Client: The target is a peptidoglycan binding-like domain-containing protein from Streptomyces: MNLLPARAAASAALTVSLLLGSAAAASAASAPAEPDLTGLSCGYDNRTPPPPVTLGAKGRTVMEARCLLTFWTGLQATEEEPRDVFGPDAESATRFFQEKRGLPGTGVVDAATWTELRHS

The starting design is a 90-residue minibinder: QLFLFIKSKSSQKDYEEVVDEYMPQFILSKEILDGGNEIEYTIDVQGEEFKVILFSDKRILMVSESDGAKGIKLFVDALREAFRLWKAAQ

The predicted pose of the binder on its target:
């Protein structure tokens, strides 16, 4: 007979008790649990990694970079800089993203930048 | 319009349970499509509406008609936390 699952009793309100004073045996720090969501993609260019993207680039790889930059930075296309053109707005968003992630702020979407853009 | 895919290691059924049981506050509607191969949610996060589709092949698609991704990013952050809580309750 299907039991009403005990999962509904997720009472995580039980905080660690004060009896753990000698629990300094937390020496077995487990590796962090592997993430279940394993990447971001906009589907315009699925290569791992796509080619580098620099100022003046055009095409599907740019659409991929701009889409991911929209997710992370709020970059938006304009009539002057459409979704398939890597212009000054995309370059600036790339620098901003790179600096937030501790990468060199080159404004070039290189392999390291692609890795960070796709980190979910 | 913004399209964003995320791959998952866990199944469509697992993520359906995660969304339904741990994230109901975001759900405006839910549709089962394509014979169950697609589960489509209409989601609201802070007044931003978008679609979230769970595929049977472990892809999650988010689609917004706006150019912004703030609601989608907040939803993805919430989904990661909801999955952790769901997993811990197994």
């Amino acid at each position: 007979m299907n039991l009403l699952p005990a999962r509904a009793a997720a009472s995580a309100a039980l905080t660690v008790s004060l009896l753990l004073g000698s629990a300094a045996a937390a020496s077995a720090a487990s590796a962090p649990a592997e993430p279940d969501l394993t990447g971001l993609s906009c589907g315009y260019d699925n290569r791992t990694p796509p080619p580098p993207v620099t100022l003046g680039a055009k095409g599907r790889t740019v659409m991929e970079a701009r889409c991911l930059l929209t997710f992370w930075t709020g970059l938006q296309a304009t009539e002057e800089e459409p979704r398939d053109v890597f212009g000054p707005d995309a370059e600036s968003a790339t620098r901003f993203f790179q600096e937030k992630r501790g990468l060199p702020g080159t404004g070039v979407v290189d392999a390291a930048t692609w890795t960070e853009l796709r980190h979910s | 319009q913004l399209f964003l895919f995320i791959k998952s290691k866990s199944s469509q059924k697992d993520y359906e349970e995660v969304v339904d049981e741990y994230m109901p506050q975001f759900i405006l509607s839910k549709e089962i499509l394509d014979g169950g191969n697609e589960i489509e949610y209409t989601i609201d996060v802070q007044g931003e509406e978008f679609k979230v589709i769970l595929f049977s092949d472990k892809r999650i698609l988010m689609v917004s008609e706006s150019d912004g991704a703030k609601g989608i990013k907040l939803f993805v952050d919430a989904l990661r936390e909801a999955f952790r809580l769901w997993k811990a309750a197994q």

How does it sit?

Consultant: Every structure and binding effect here is computed, not measured. The binder's first strand pairs with the target's backbone at Thr38 and Ser41. Binder Lys9, Ser10 and Tyr15 hydrogen-bond to target Asp36, while the first strand and second helix cover the target's hydrophobic Leu37, Leu40 and Phe71.

Client: Taking that as the working design, imagine a mutant differing only by Y15F, in the first helix. How would its affinity compare?

Consultant: Predicted affinity is far lower. Phenylalanine still touches target Leu37 but lacks the hydroxyl that bonds to Asp36. The pose shifts, and binder Ser10 loses its backbone bond to Asp36, suggesting that the hydroxyl helps hold this region together.

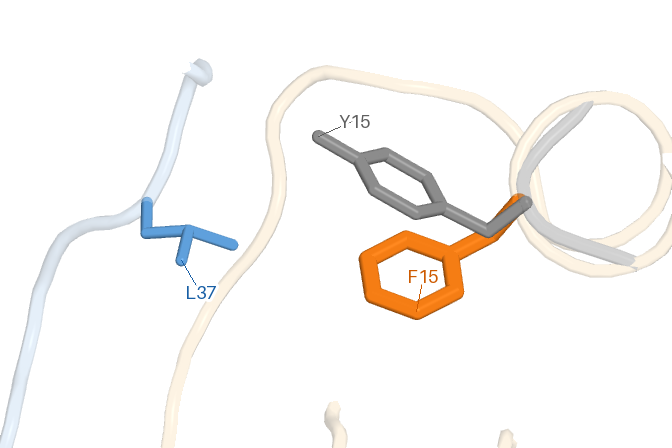
Y15F near target Leu37, with the old binder overlaid on the new pose; the old side chain is gray, the new one orange and target residues blue. These views use one predicted model apiece and draw its polar contacts as dashes; some don't hold up in repeat predictions, and the text doesn't count them.

Client: Does binding rise after R80L, in the second helix?

Consultant: No, it is predicted to fall. Arginine hydrogen-bonds to the backbone of target Ser120, whereas leucine only rests against Ser120 and Leu37. Binder Leu79 also loses Leu37, so the new packing apparently fails to cover the losses.

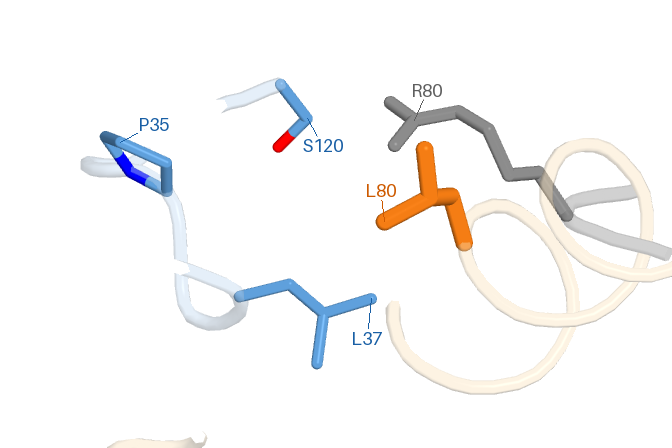
R80L beside target Pro35, Leu37 and Ser120.

Client: Would F5P in the first strand, with A69G in a loop, improve, impair or maintain binding?

Consultant: It likely impairs it severely, and no reliable pose emerges. Binder Phe5 normally pairs with the backbone of target Ser41, and Ala69 touches target Thr70 and Phe71. Proline lacks the amide hydrogen used in strand pairing and glycine removes a packing methyl, so either could contribute.

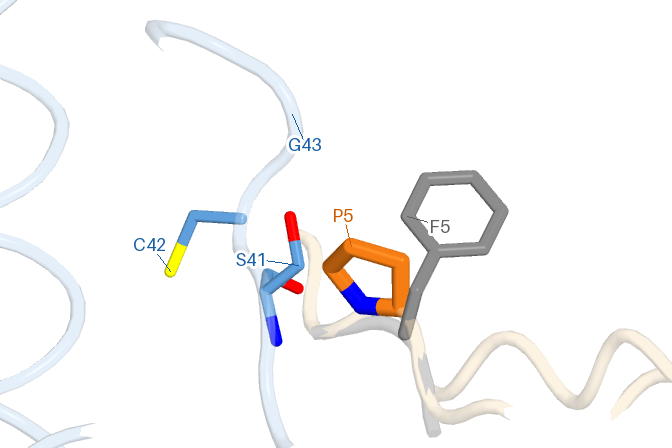
F5P laid onto the earlier pose, with target Ser41, Cys42 and Gly43.

Client: How would you classify the effect of L4I in the first strand, with S10A in the following loop?

Consultant: Predicted binding is greatly decreased. Isoleucine keeps target Leu40 and Phe71 and adds Leu37, but alanine loses serine's bonds to target Asp36. The strand also slips, with binder Phe3 replacing Phe5 opposite target Ser41. Neither edit can be blamed alone.

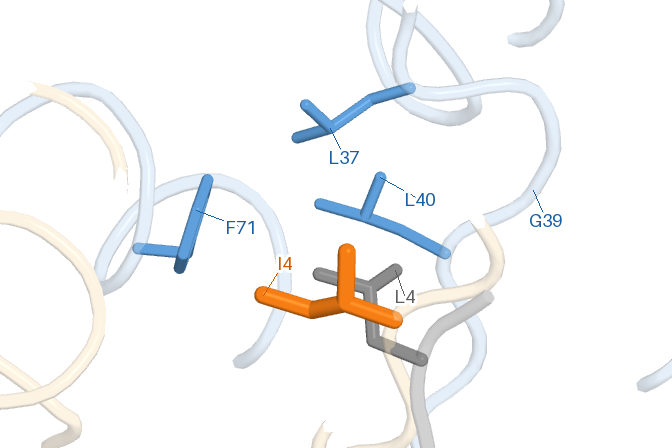
L4I with target Leu37, Leu40 and Phe71, the old binder overlaid on the new pose.

Client: Is Y15L likely to hurt the interaction?

Consultant: Yes, it is expected to. Unlike tyrosine, leucine makes no lasting contact with target Asp36 or Leu37, and binder Lys9 loses a bond to Asp36. As with phenylalanine, the missing hydroxyl is a plausible cause.

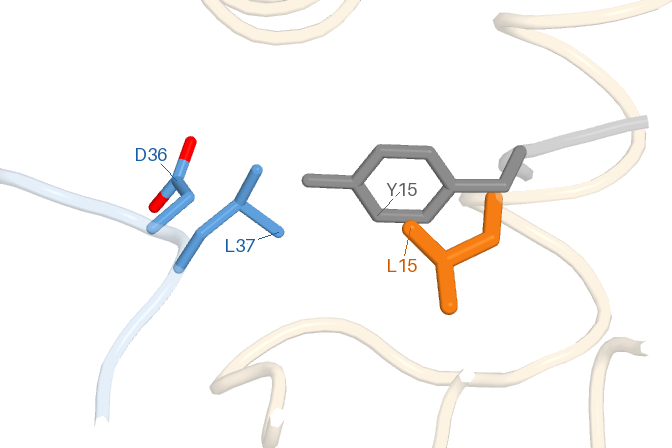
Y15L beside target Asp36 and Leu37.

Client: Imagine K7Y, in the first strand, together with A69I. How would affinity compare?

Consultant: Modelled affinity is lower. Tyrosine keeps the backbone bond to target Thr38 and adds packing there and on Gly39, while isoleucine retains alanine's partners. However, the pose shifts and binder Ile72 leaves target Phe71, perhaps displaced by the added bulk.

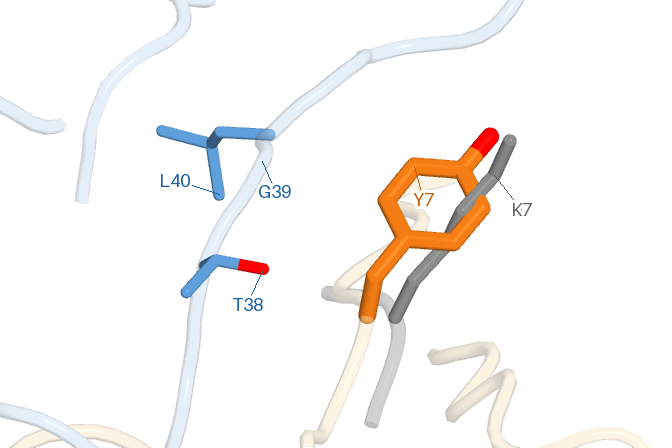
K7Y beside target Thr38, Gly39 and Leu40.

Client: Does binding rise with I72L and F83D, both in the second helix?

Consultant: No, it falls sharply in the prediction. Position 72 still touches target Phe71, but position 83 trades packing against target Asp36 for a negative charge beside it. Repulsion may outweigh a new salt bridge from binder Lys87 to Asp36, though I72L could also contribute.

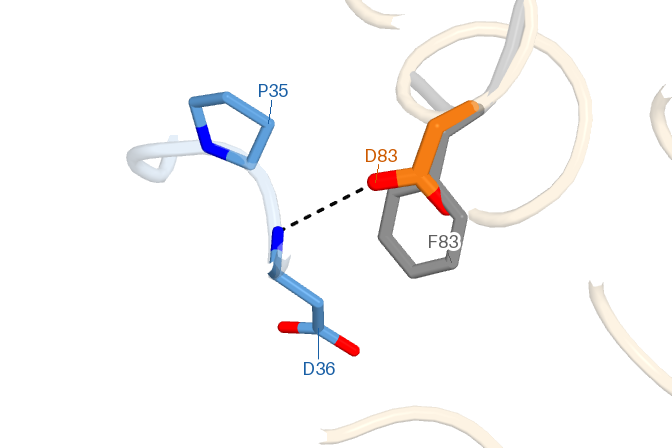
F83D with target Pro35 and Asp36, the old binder overlaid on the new pose.

Client: What is your estimate for L4H with R80Y?

Consultant: This mutant likely impairs binding greatly. Histidine loses leucine's hold on target Leu40 and Phe71, and position 80 moves from target Ser120 to Arg83 as the binder adopts a different pose. A polar ring probably suits that hydrophobic patch poorly, but the edits are not separated.

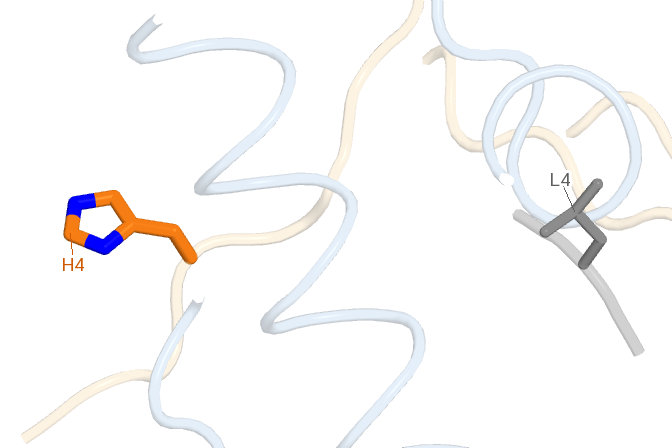
L4H, with the old binder overlaid on the new pose.

Client: Classify the effect of F3Q and S8V, both in the first strand.

Consultant: Predicted binding is increased, and this mutant becomes the working design. Both old residues only graze the target. Now glutamine hydrogen-bonds to the backbone of target Cys42, and valine, a good strand former, sits against target Leu37. Either or both may supply the gain.

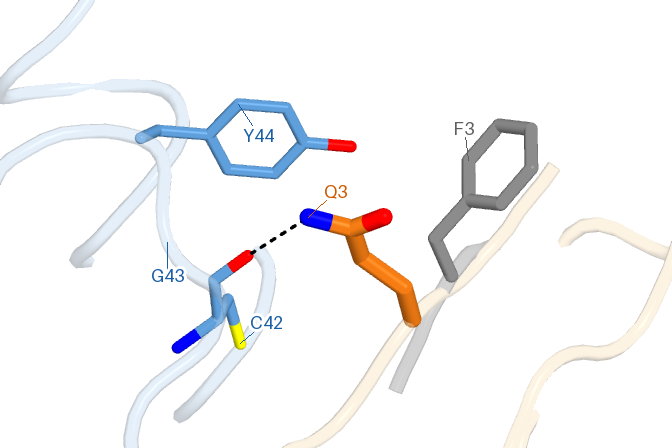
F3Q beside target Cys42, Gly43 and Tyr44.

Client: Would Y22F in the first helix, with K73H in the second, hurt the interaction?

Consultant: Yes, the predicted damage is large. Position 22 has no stable target contact either way. Binder Lys73 lies against target Phe71 and Trp72, whereas histidine bonds to the backbone of Thr70 and Phe71, and binder Leu2 and Ala69 lose Thr70. Lost packing may outweigh the new bonds, although Y22F could act indirectly.

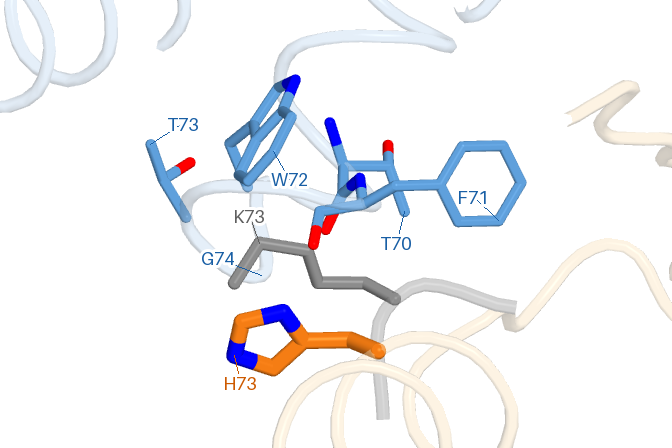
K73H beside target Thr70, Phe71, Trp72 and Gly74.

Client: Suppose the only differences are F5T and, in the first helix, E21W. Where would affinity stand?

Consultant: It is computed to be far lower. Threonine preserves the backbone bond to target Ser41 but loses the packing that phenylalanine now makes on Cys42, and binder Leu2 leaves target Thr70. Position 21 holds no consistent contact before or after. The ring may matter, but its effect is not isolated.

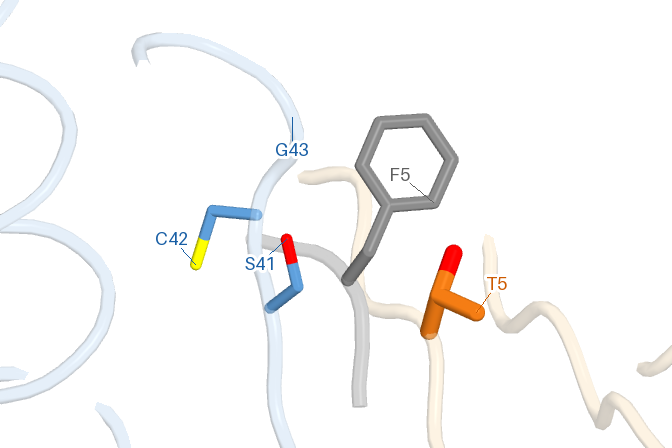
F5T beside target Ser41, Cys42 and Gly43.

Client: Does binding rise after L4R plus Q25E, in the first helix?

Consultant: No, predicted binding falls steeply, leaving no dependable pose. Binder Gln25 has no regular target contact, while Leu4 meets target Leu40 and Phe71. Burying arginine's charge there is a plausible problem, though both edits remain suspects.

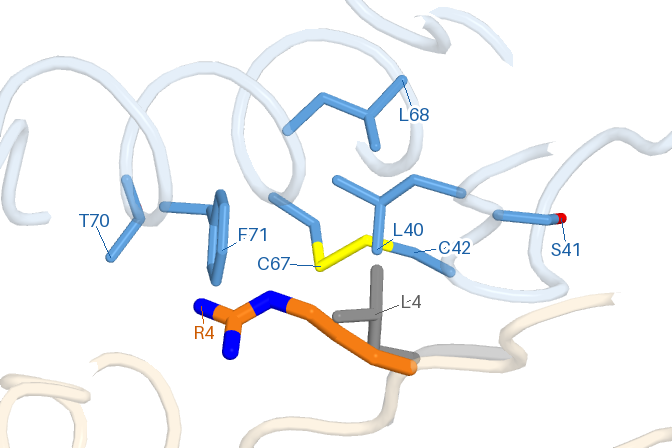
L4R with target residues including Leu40, Leu68 and Phe71.

Client: Estimate whether V8I with Y15K improves, impairs or maintains binding.

Consultant: It likely impairs it badly, and the mutant cannot be placed with confidence. Both original residues touch target Leu37, and tyrosine also bonds to Asp36. The result fits the earlier losses at position 15, without clearing the larger isoleucine.

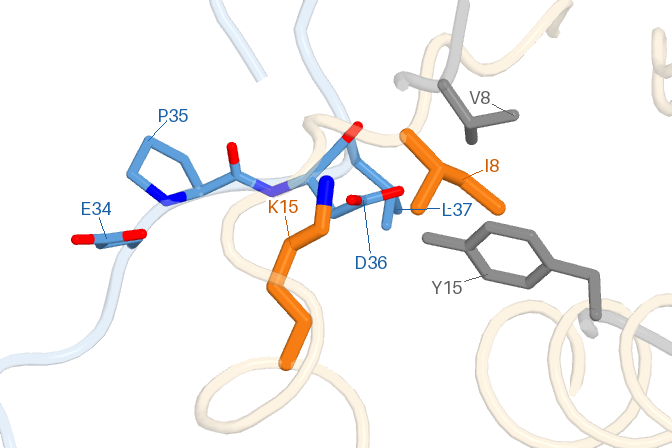
V8I and Y15K laid onto the earlier pose, with target Glu34, Pro35, Asp36 and Leu37.

Client: Is binding increased, decreased or unchanged by F5L with R80H?

Consultant: Decreased, by prediction. Leucine stays paired with target Ser41 but loses Cys42. Binder Arg80 rests on target Leu37 in the working design, whereas histidine meets Phe71. As the pose shifts, binder Val8 and Ile72 lose their hydrophobic contacts, which new contacts elsewhere apparently do not offset.

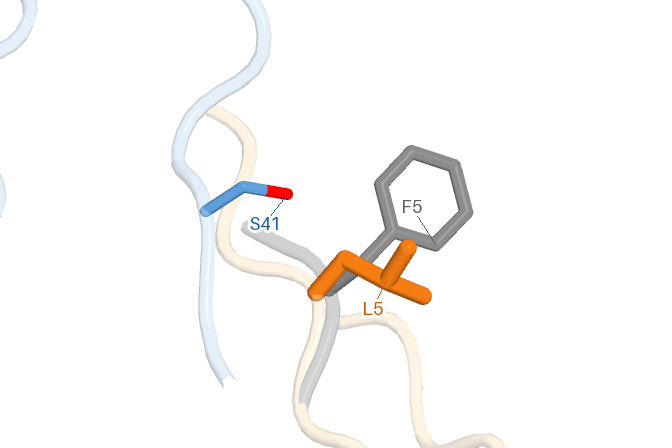
F5L with target Ser41, the old binder overlaid on the new pose.

Client: Is Q1M, at the binder's amino terminus, likely to hurt?

Consultant: No, it is predicted to help, and it joins the working design. Glutamine's backbone bonds to target Arg83, while methionine only brushes Arg83 and Tyr44. These contacts do not explain the gain.

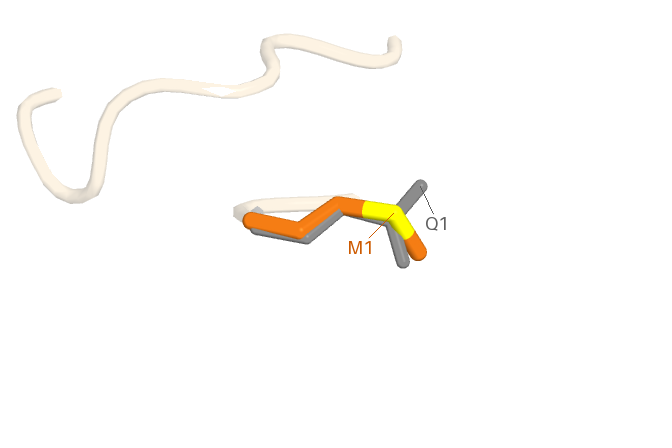
Close-up of Q1M.

Client: Imagine adding V76Y and R80K in the second helix. How would affinity compare?

Consultant: Expected affinity is higher, and both edits carry forward. Valine touches only target Phe71; tyrosine also reaches Leu37, Leu40 and Ser120, hydrogen-bonding to the last. Lysine keeps arginine's contact with Leu37. Fuller coverage by the ring is a reasonable explanation, though lysine may share the credit.

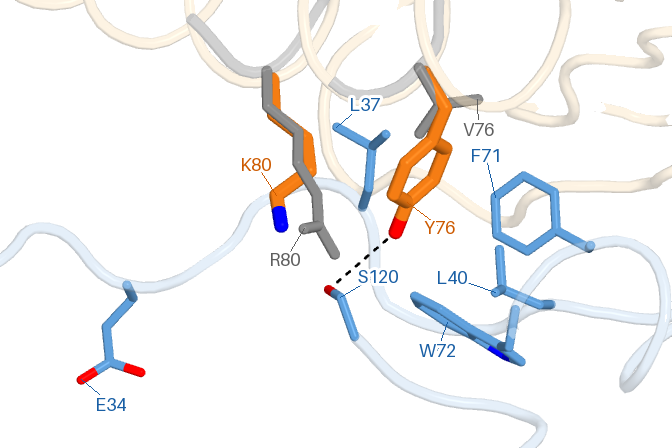
V76Y and R80K with target Leu37, Leu40, Phe71 and Ser120.

Client: Does binding rise with Y76T and the loop edit D67T?

Consultant: No, modelled binding falls. Binder Thr67 gains a hydrogen bond to target Gln76, where aspartate hardly touched the target. But binder Thr76 keeps only target Phe71, much as valine did, which supports the inference that this position benefits from tyrosine's reach.

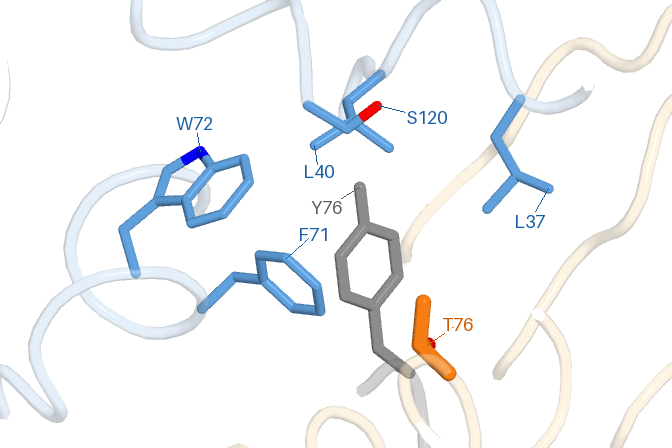
Y76T with target Leu37, Leu40, Phe71 and Ser120.

Client: Which design is best overall?

Consultant: The one carrying Q1M, F3Q, S8V, V76Y and R80K, predicted to bind far better than the start, with a confidently modelled interface: MLQLFIKVKSSQKDYEEVVDEYMPQFILSKEILDGGNEIEYTIDVQGEEFKVILFSDKRILMVSESDGAKGIKLFYDALKEAFRLWKAAQ

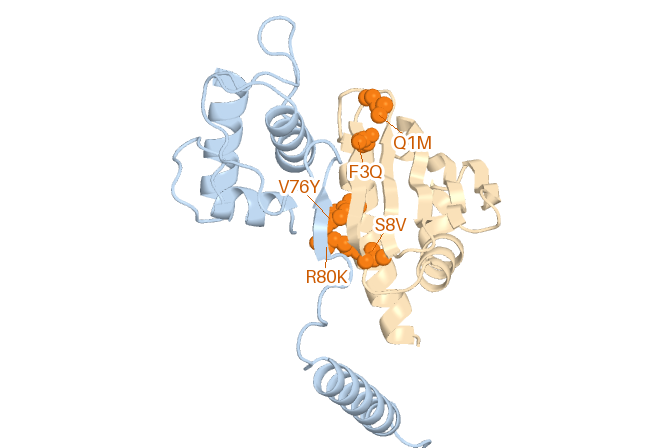
The final complex, with the target pale blue, the binder pale orange and side chains that differ from the start as orange spheres.

Client: What does this target want from a binder?

Consultant: The predictions favor a strand paired along target Thr38 to Ser41, with hydrophobic binder Leu4, Ile6 and Val8 covering target Leu37, Leu40 and Phe71. Beside target Cys42, they favor a hydrogen-bonding glutamine at binder position 3 and an aromatic ring at 5. Target Asp36 is best met by hydrogen-bond donors, namely binder Ser10 and, on the clearest evidence, Tyr15.

On the binder's second helix, they favor Ile72 and Lys73 against target Phe71, a far-reaching tyrosine at 76 and a long, positively charged residue at 80. Methionine is preferred at position 1, for unclear reasons.

They argue against replacing binder Tyr15 or putting leucine at 80. More tentatively, since those edits come in pairs, they disfavor polar or charged residues at 4, proline in the pairing strand, small residues at 76 and negative charge beside target Asp36.